Client: The target is a DUF192 domain-containing protein from Chengkuizengella: MRVINQGNDVVIAKQVRSAHTFFSRLKGLMFKKHFFHDDALHITPCSQIHTYFMKFPIDVVYLNVDFKVVGIEQNLSPWKLGKKFKHVKSVIELPPGSVKKTGLNTGDTIYFKKN

The starting minibinder is: QKTRKEKVAEIMEEAMKRAVDRLEERGSPSLDVIEEALEELKEEIKKRLGSLLNPEELKKVVKLQQFIFLLIIGMSLDDPDEEFEKLKKKYEKQ

Structure prediction before any mutation:
């Protein structure tokens, strides 16, 4: 599964995993040692995230029901509580620098595509 | 060689991971299971950190760990009910 910016077809991540069960959402990326360049975690449903017990920073992309980006946090350090944004229905967690590298902005719409 | 700070952080991580794993093994985040996990988390922290921390530090770590555990559970629930919110407030006041 890959995630793509609808407006310009830039691939944001090529190895997107879904966390949609209570325990997969609870665990998220906690305790993980690695999060590689093309990895992403799509947490759904989700309105806010945290980085407690994480071992690396992340980029965080907040999405509404239409997969429009309504918030972004870049290089969010471990041991933080993420910001609240309005109308958030899911979140994508990305390796740090992914937002800058791909040029993703608030107001952009994303979509998922099978590999 | 690990420092004392690194040892404390490692024990806190292992205790939290075990608390999450036990919750998953029980198959449901019912209130009774959560309360049991909170007590197990407390006892593990006291047992493993009691020689590394003074009593005041130990009390703060226990409170912090239990609060974080409830916080991350609440963020993962679709619709936390009134009973869960009461439990969360109980540990916020401690």
């Amino acid at each position: 599964m890959r995630v793509i910016n609808q407006g310009n077809d830039v691939v944001i991540a090529k190895q997107v995993r879904s966390a949609h069960t209570f325990f997969s959402r609870l665990k998220g990326l906690m305790f993980k040692k690695h999060f590689f360049h093309d990895d992403a975690l799509h947490i759904t449903p989700c309105s806010q995230i945290h980085t407690y017990f994480m071992k690396f920073p992340i980029d965080v992309v907040y999405l509404n029901v239409d997969f429009k980006v309504v918030g972004i946090e870049q290089n969010l350090s471990p041991w933080k509580l993420g910001k609240k944004f309005k109308h958030v229905k899911s979140v994508i967690e990305l390796p740090p620098g992914s937002v800058k590298k791909t040029g993703l902005n608030t107001g952009d719409t994303i979509y998922f595509k099978k590999n | 060689q690990k420092t004392r700070k690194e040892k404390v952080a490692e024990i806190m991580e292992e205790a939290m991971k075990r608390a999450v794993d036990r919750l998953e093994e029980r198959g449901s985040p019912s209130l009774d299971v959560i309360e049991e996990a909170l007590e197990e988390l407390k006892e593990e922290i006291k047992k493993r950190l009691g020689s590394l921390l003074n009593p005041e530090e130990l009390k703060k770590v226990v409170k912090l760990q239990q609060f974080i555990f409830l916080l991350i559970i609440g963020m993962s629930l679709d619709d936390p009910d009134e009973e869960f919110e009461k439990l969360k407030k109980k540990y916020e006041k401690q």

Consultant: All structures and binding effects discussed here are computed predictions, not measurements.

Client: What does the first step, E13R/I68M/I73L in the binder, do?

Consultant: It is predicted to weaken binding. The binder's Glu13 forms a salt bridge with target Lys55. Arg13 instead hydrogen-bonds to the target backbone, but puts a positive charge beside that lysine. Met68 and Leu73 add hydrophobic contact, so repulsion may be outweighing those gains.

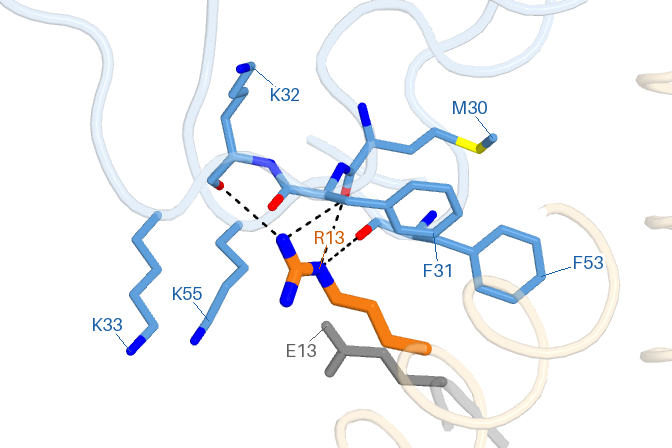
E13R beside target Met30, Phe31, Phe53 and Lys55, with the old side chain gray, the new one orange and target residues blue. Each close-up shows one of several predicted models, with close polar atoms joined by dashes; the text follows the consensus of the predictions, so the two can differ.

Client: What about E13Q/E24F/L71F?

Consultant: The calculation strongly disfavors it. Gln13 and Phe24 keep the contacts with the target's aromatic rings but give up salt bridges to its Lys55 and Lys27. Binder Asp21 pairs with Lys27 instead, and Phe71 reaches target Leu81, apparently without making up the difference.

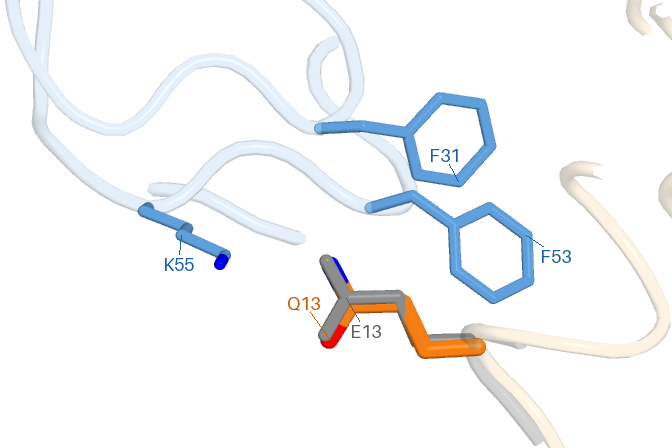
E13Q with target Phe31, Phe53 and Lys55.

Client: And E24L/I72E?

Consultant: Predicted binding is much weaker. Binder Ile72 nestles against target Leu26, Met30 and His50. Glu72 hydrogen-bonds to His50 but loses Leu26, and a carboxylate is probably costly in such greasy surroundings. Leu24 gains hydrophobic contacts while dropping the salt bridge to target Lys27, so either mutation could contribute.

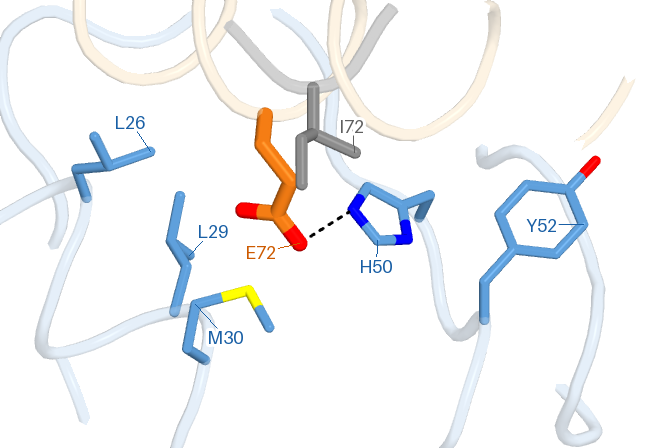
I72E among target Leu26, Met30 and His50.

Client: How does M75F/L77Q fare?

Consultant: It is disfavored by the calculation. Binder Met75 lies along target Gln48, Ile49, His50 and Leu81, and the stiffer Phe75 misses Ile49. Leu77 covers target Phe22, which polar Gln77 only grazes, plausibly leaving that ring more exposed.

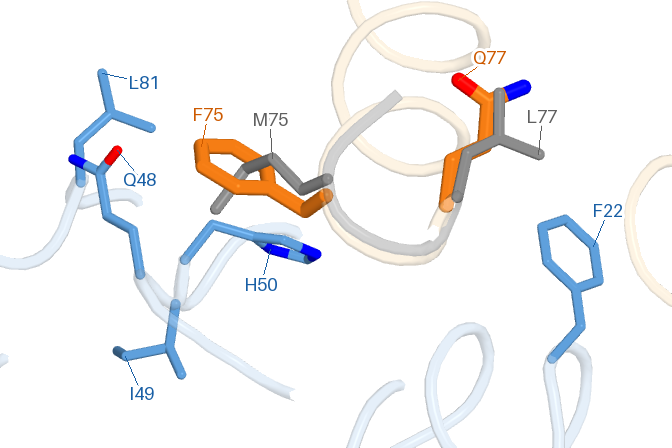
M75F and L77Q with target Phe22, Gln48, Ile49, His50 and Leu81.

Client: What happens with L23A/E24L/D78L?

Consultant: Binding is predicted to weaken sharply. Shortening binder Leu23 to alanine removes its contact with target Phe23. Leu24 and Leu78 find nonpolar contacts but cannot keep the salt bridges to target Lys27 and Arg25. Extra hydrophobic surface seems a poor exchange here, even with binder Asp21 taking over at Lys27.

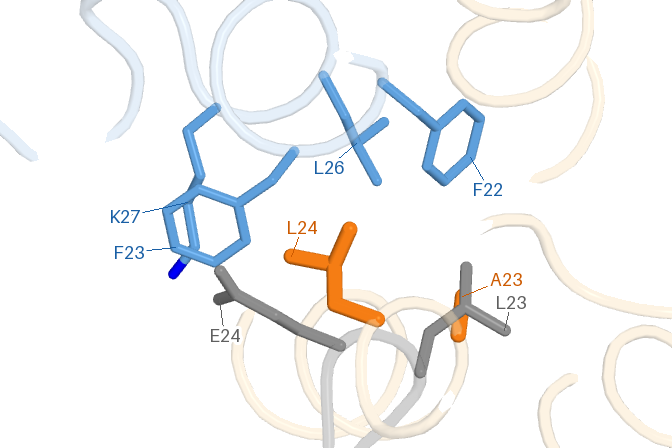
E24L and L23A near target Phe22, Phe23, Leu26 and Lys27.

Client: What comes of E13A/M75I/K86E?

Consultant: The calculation favors it, and it becomes the running best. The contacts do not readily explain why. Ala13 keeps target Phe53 but loses the Lys55 salt bridge, Ile75 retains only target His50, and Glu86 has no lasting target contact. Binder Ile68 gains Phe53, while Asp78 parts from target Arg25. Smaller side chains may let the helices seat better, but no single mutation can be credited.

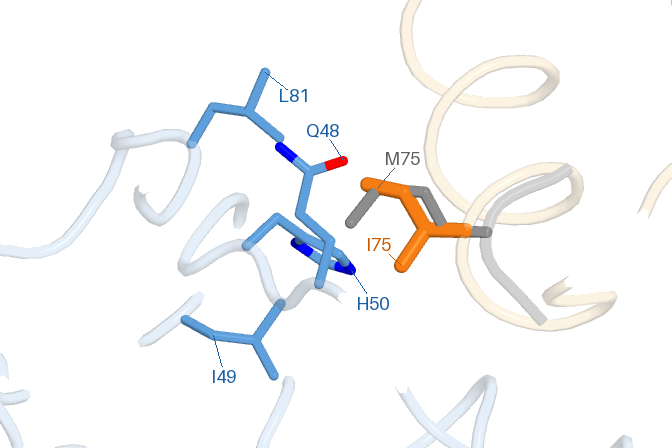
M75I beside target Gln48, Ile49, His50 and Leu81.

Client: On that new background, what does L23V/S76V/L77F do?

Consultant: It is predicted to weaken binding, though the contacts change little. Val23 still meets target Phe23, and Phe77 still meets target Phe22. Val76 keeps the backbone hydrogen bond that Ser76 makes to target Arg25. Valine's branching may fit poorly there, and it is less comfortable in a helix.

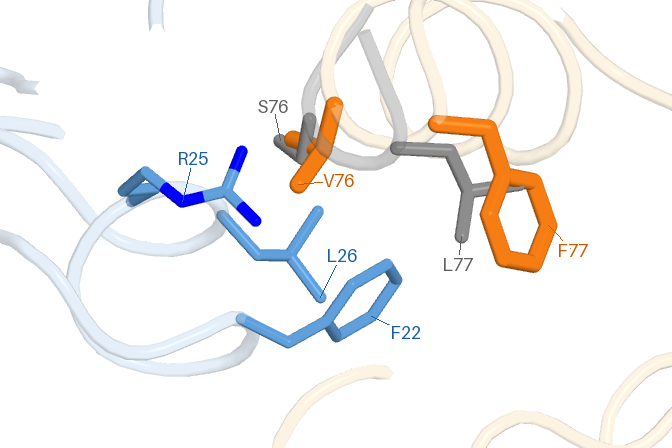
S76V and L77F with target Phe22, Arg25 and Leu26.

Client: And K17Q/I72A?

Consultant: This pair is disfavored by the calculation. Gln17 rests against target Phe31 as Lys17 does. Ala72, however, reaches only target His50, giving up Leu26 and Met30. That likely leaves a hydrophobic hollow underfilled, despite new contacts elsewhere.

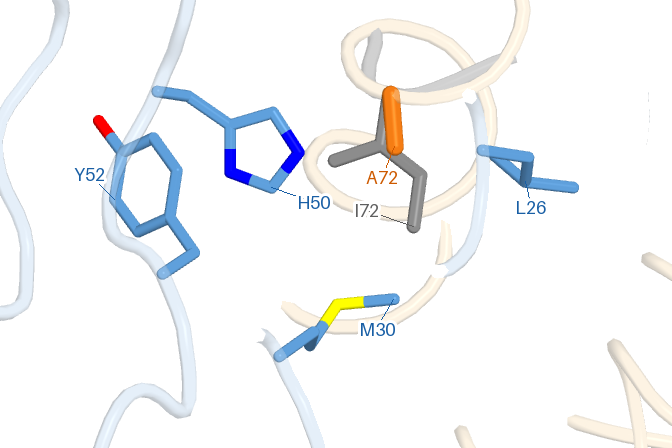
I72A with target Leu26, Met30, His50 and Tyr52.

Client: Where does M16K/K17M/I75V lead?

Consultant: To a large predicted weakening of binding. Binder Met16 spans target Phe31 and Phe53, whereas Lys16 loses Phe31 and brings charge to an aromatic patch. Met17 keeps Phe31, and Val75 adds target Gln48. Binder Leu71 and Ile72 also lose target Tyr52 and Met30, respectively, suggesting a wider disturbance.

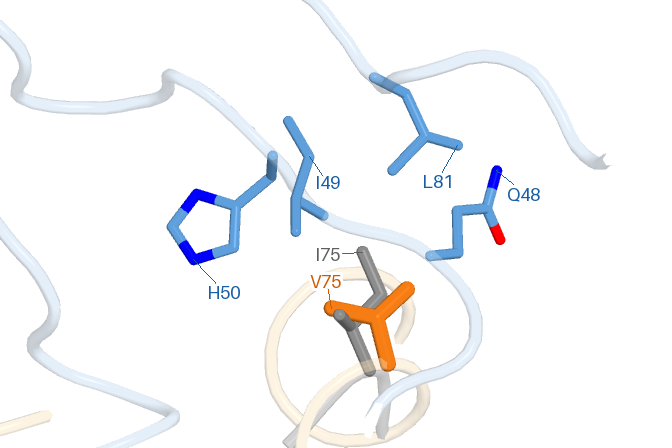
I75V near target Gln48, Ile49, His50 and Leu81.

Client: What about P29Y/I72Y?

Consultant: The calculation disfavors it heavily and yields no reliable bound arrangement, so the new contacts are unknown. In the running best, Pro29 touches target Phe22, and Ile72 fits against target Leu26, Met30 and His50. Tyrosine may be too bulky at either position.

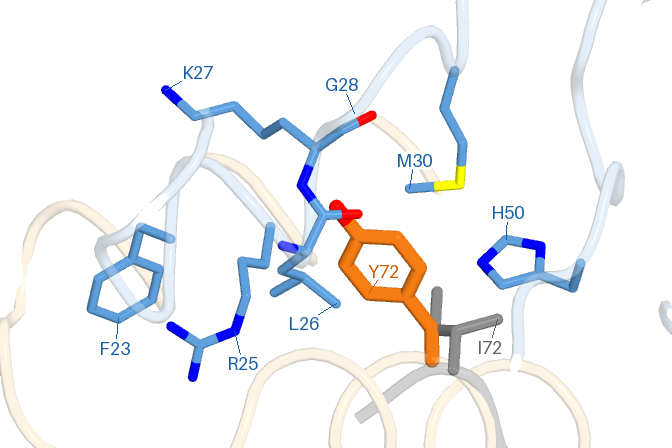
I72Y, laid onto the earlier design's pose, with target Leu26, Met30 and His50.

Client: How does Q65E/S76K/L77N do?

Consultant: Binding is predicted to be far weaker. Lys76 keeps the backbone hydrogen bond but sets a positive side chain beside target Arg25 and loses target Phe22. Asn77 scarcely reaches that ring either, so uncovering it is a plausible cause. Glu65, like Gln65, only brushes target Phe53.

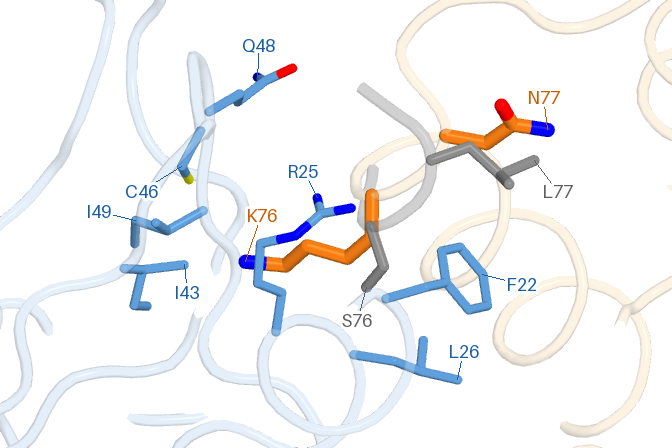
S76K and L77N with target Phe22, Arg25 and Leu26.

Client: And I72E/D78G?

Consultant: It is strongly disfavored by the calculation. Glu72 again trades target Leu26 for a hydrogen bond to His50. In the running best, Asp78 leans on target Pro45 and hydrogen-bonds to Ser47, and glycine forfeits those bonds. Binder Ile75 also loses His50, so the cost is probably shared.

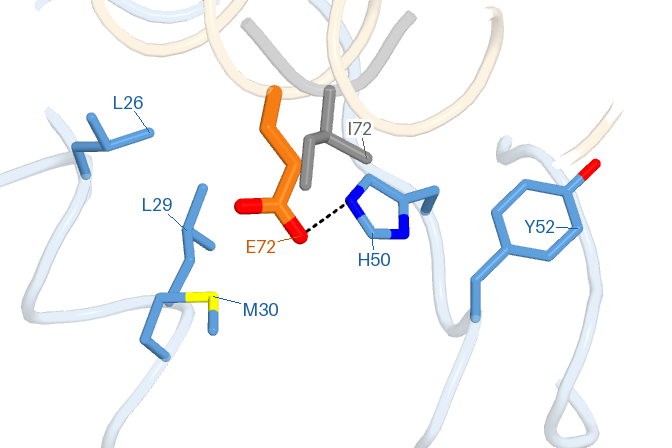
I72E beside target Leu26, Met30 and His50.

Client: What changes with I72E/L77T/D78H?

Consultant: This step, too, is predicted to weaken binding greatly. Glu72 retains all of isoleucine's partners this time, which suggests that its charge matters more than lost contact. It is not isolated, though: Thr77 slips away from target Phe22, and His78 keeps target Pro45 without the hydrogen bonds to Ser47.

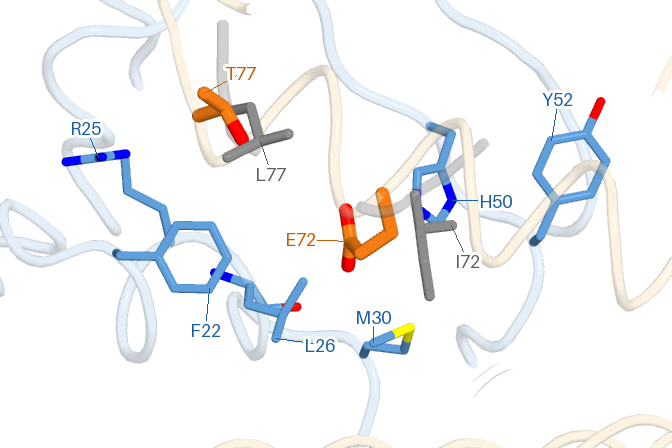
I72E and L77T with target Phe22, Arg25, Leu26, Met30 and His50.

Client: What does V20I/S76A do?

Consultant: It is predicted to strengthen binding and becomes the running best. Binder Val20 touches target Leu26, and the longer Ile20 also reaches Lys27 and Phe31. Ala76 fits against target Phe22, Arg25 and Leu26 with the backbone hydrogen bond intact. Alanine is small, nonpolar and suits a helix, which may explain why it fares differently from valine and lysine, although Ile20 could account for the gain.

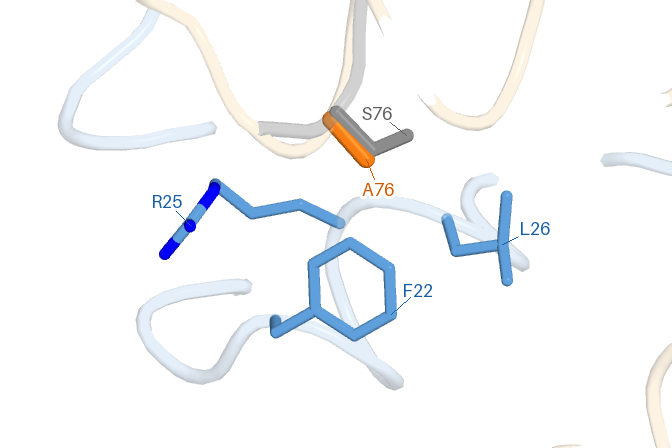
S76A against target Phe22, Arg25 and Leu26.

Client: And E39K/G50P?

Consultant: Predicted binding is essentially unchanged, and the running best stays. Both positions lie in the binder's second helix and make no persistent target contact before or after, which probably explains the indifference.

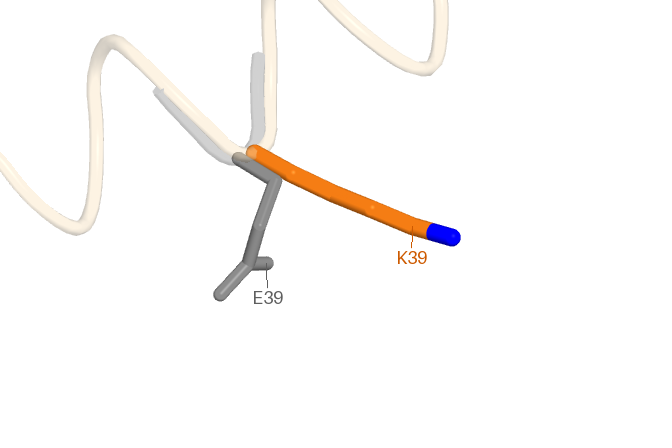
E39K, with no target residue close enough to be drawn.

Client: How about A13L/M16F/G27I?

Consultant: The calculation disfavors it. Leu13 touches target Phe31 and Phe53, as Ala13 now does, while Phe16 loses Phe31. Binder Ile20 and Ile68 also lose contact with those rings, hinting that the added bulk crowds the patch. Ile27 lacks even the faint contact Gly27 makes with target Phe23.

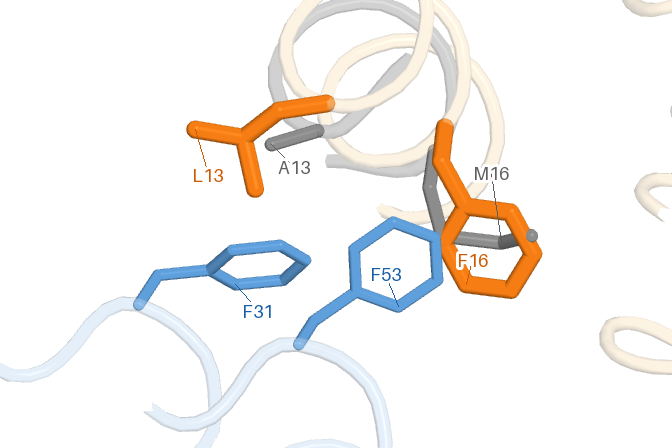
M16F and A13L with target Phe31 and Phe53.

Client: What happens with L71Q/I72V/L77E?

Consultant: It is predicted to weaken binding substantially, and the binder shifts on the target. Gln71 hydrogen-bonds to target Tyr52, Val72 keeps isoleucine's partners, and Glu77 leaves target Phe22 to bond with Gln48 and Lys84. Meanwhile, binder Ile20, Ile68 and Ile75 lose target Phe31, Phe53 and His50, respectively. The new polar bonds seem not to repay the lost packing.

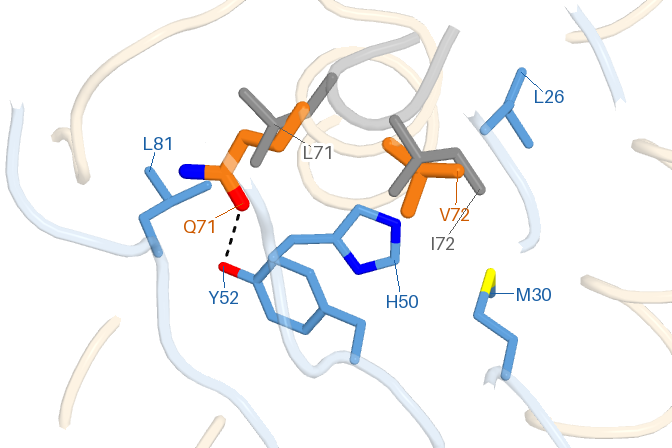
I72V and L71Q with target Leu26, Met30, His50, Tyr52 and Leu81.

Client: Which design is best overall?

Consultant: The one carrying E13A/M75I/K86E and V20I/S76A. It is favored over the start, and its interface is predicted with confidence.

Its sequence is: QKTRKEKVAEIMAEAMKRAIDRLEERGSPSLDVIEEALEELKEEIKKRLGSLLNPEELKKVVKLQQFIFLLIIGIALDDPDEEFEELKKKYEKQ

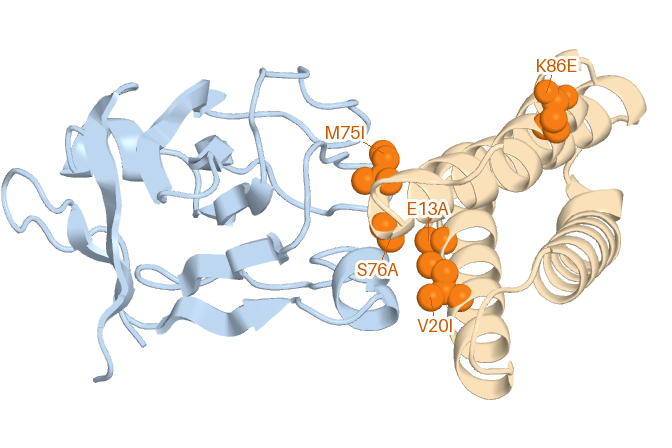
The final complex, with the target pale blue, the binder pale orange and side chains that differ from the start as orange spheres.

Client: So what does this target want from a binder?

Consultant: The predictions favor a close hydrophobic fit from the binder's first and third helices. The mutations come in groups, so each preference is an inference.

On the first helix, small Ala13 and flexible Met16 cover target Phe31 and Phe53, Ile20 spans target Leu26, Lys27 and Phe31, and Leu23 meets target Phe23. On the third, Ile72 sits against target Leu26, Met30 and His50, and every step replacing it is disfavored. Ile68 and Leu71 cover target Tyr52, and Ile75 touches His50. Position 76 appears to want a small residue whose backbone bonds to target Arg25, with Leu77 alongside on target Phe22.

The calculation also favors keeping the binder's flanking acids, Glu24 for target Lys27 and Asp78 for target Ser47. It argues against charge at binder positions 16, 72 and 76, polar residues at 77, extra bulk at 13, 16 and 72, and trading hydrophobic packing for new hydrogen bonds.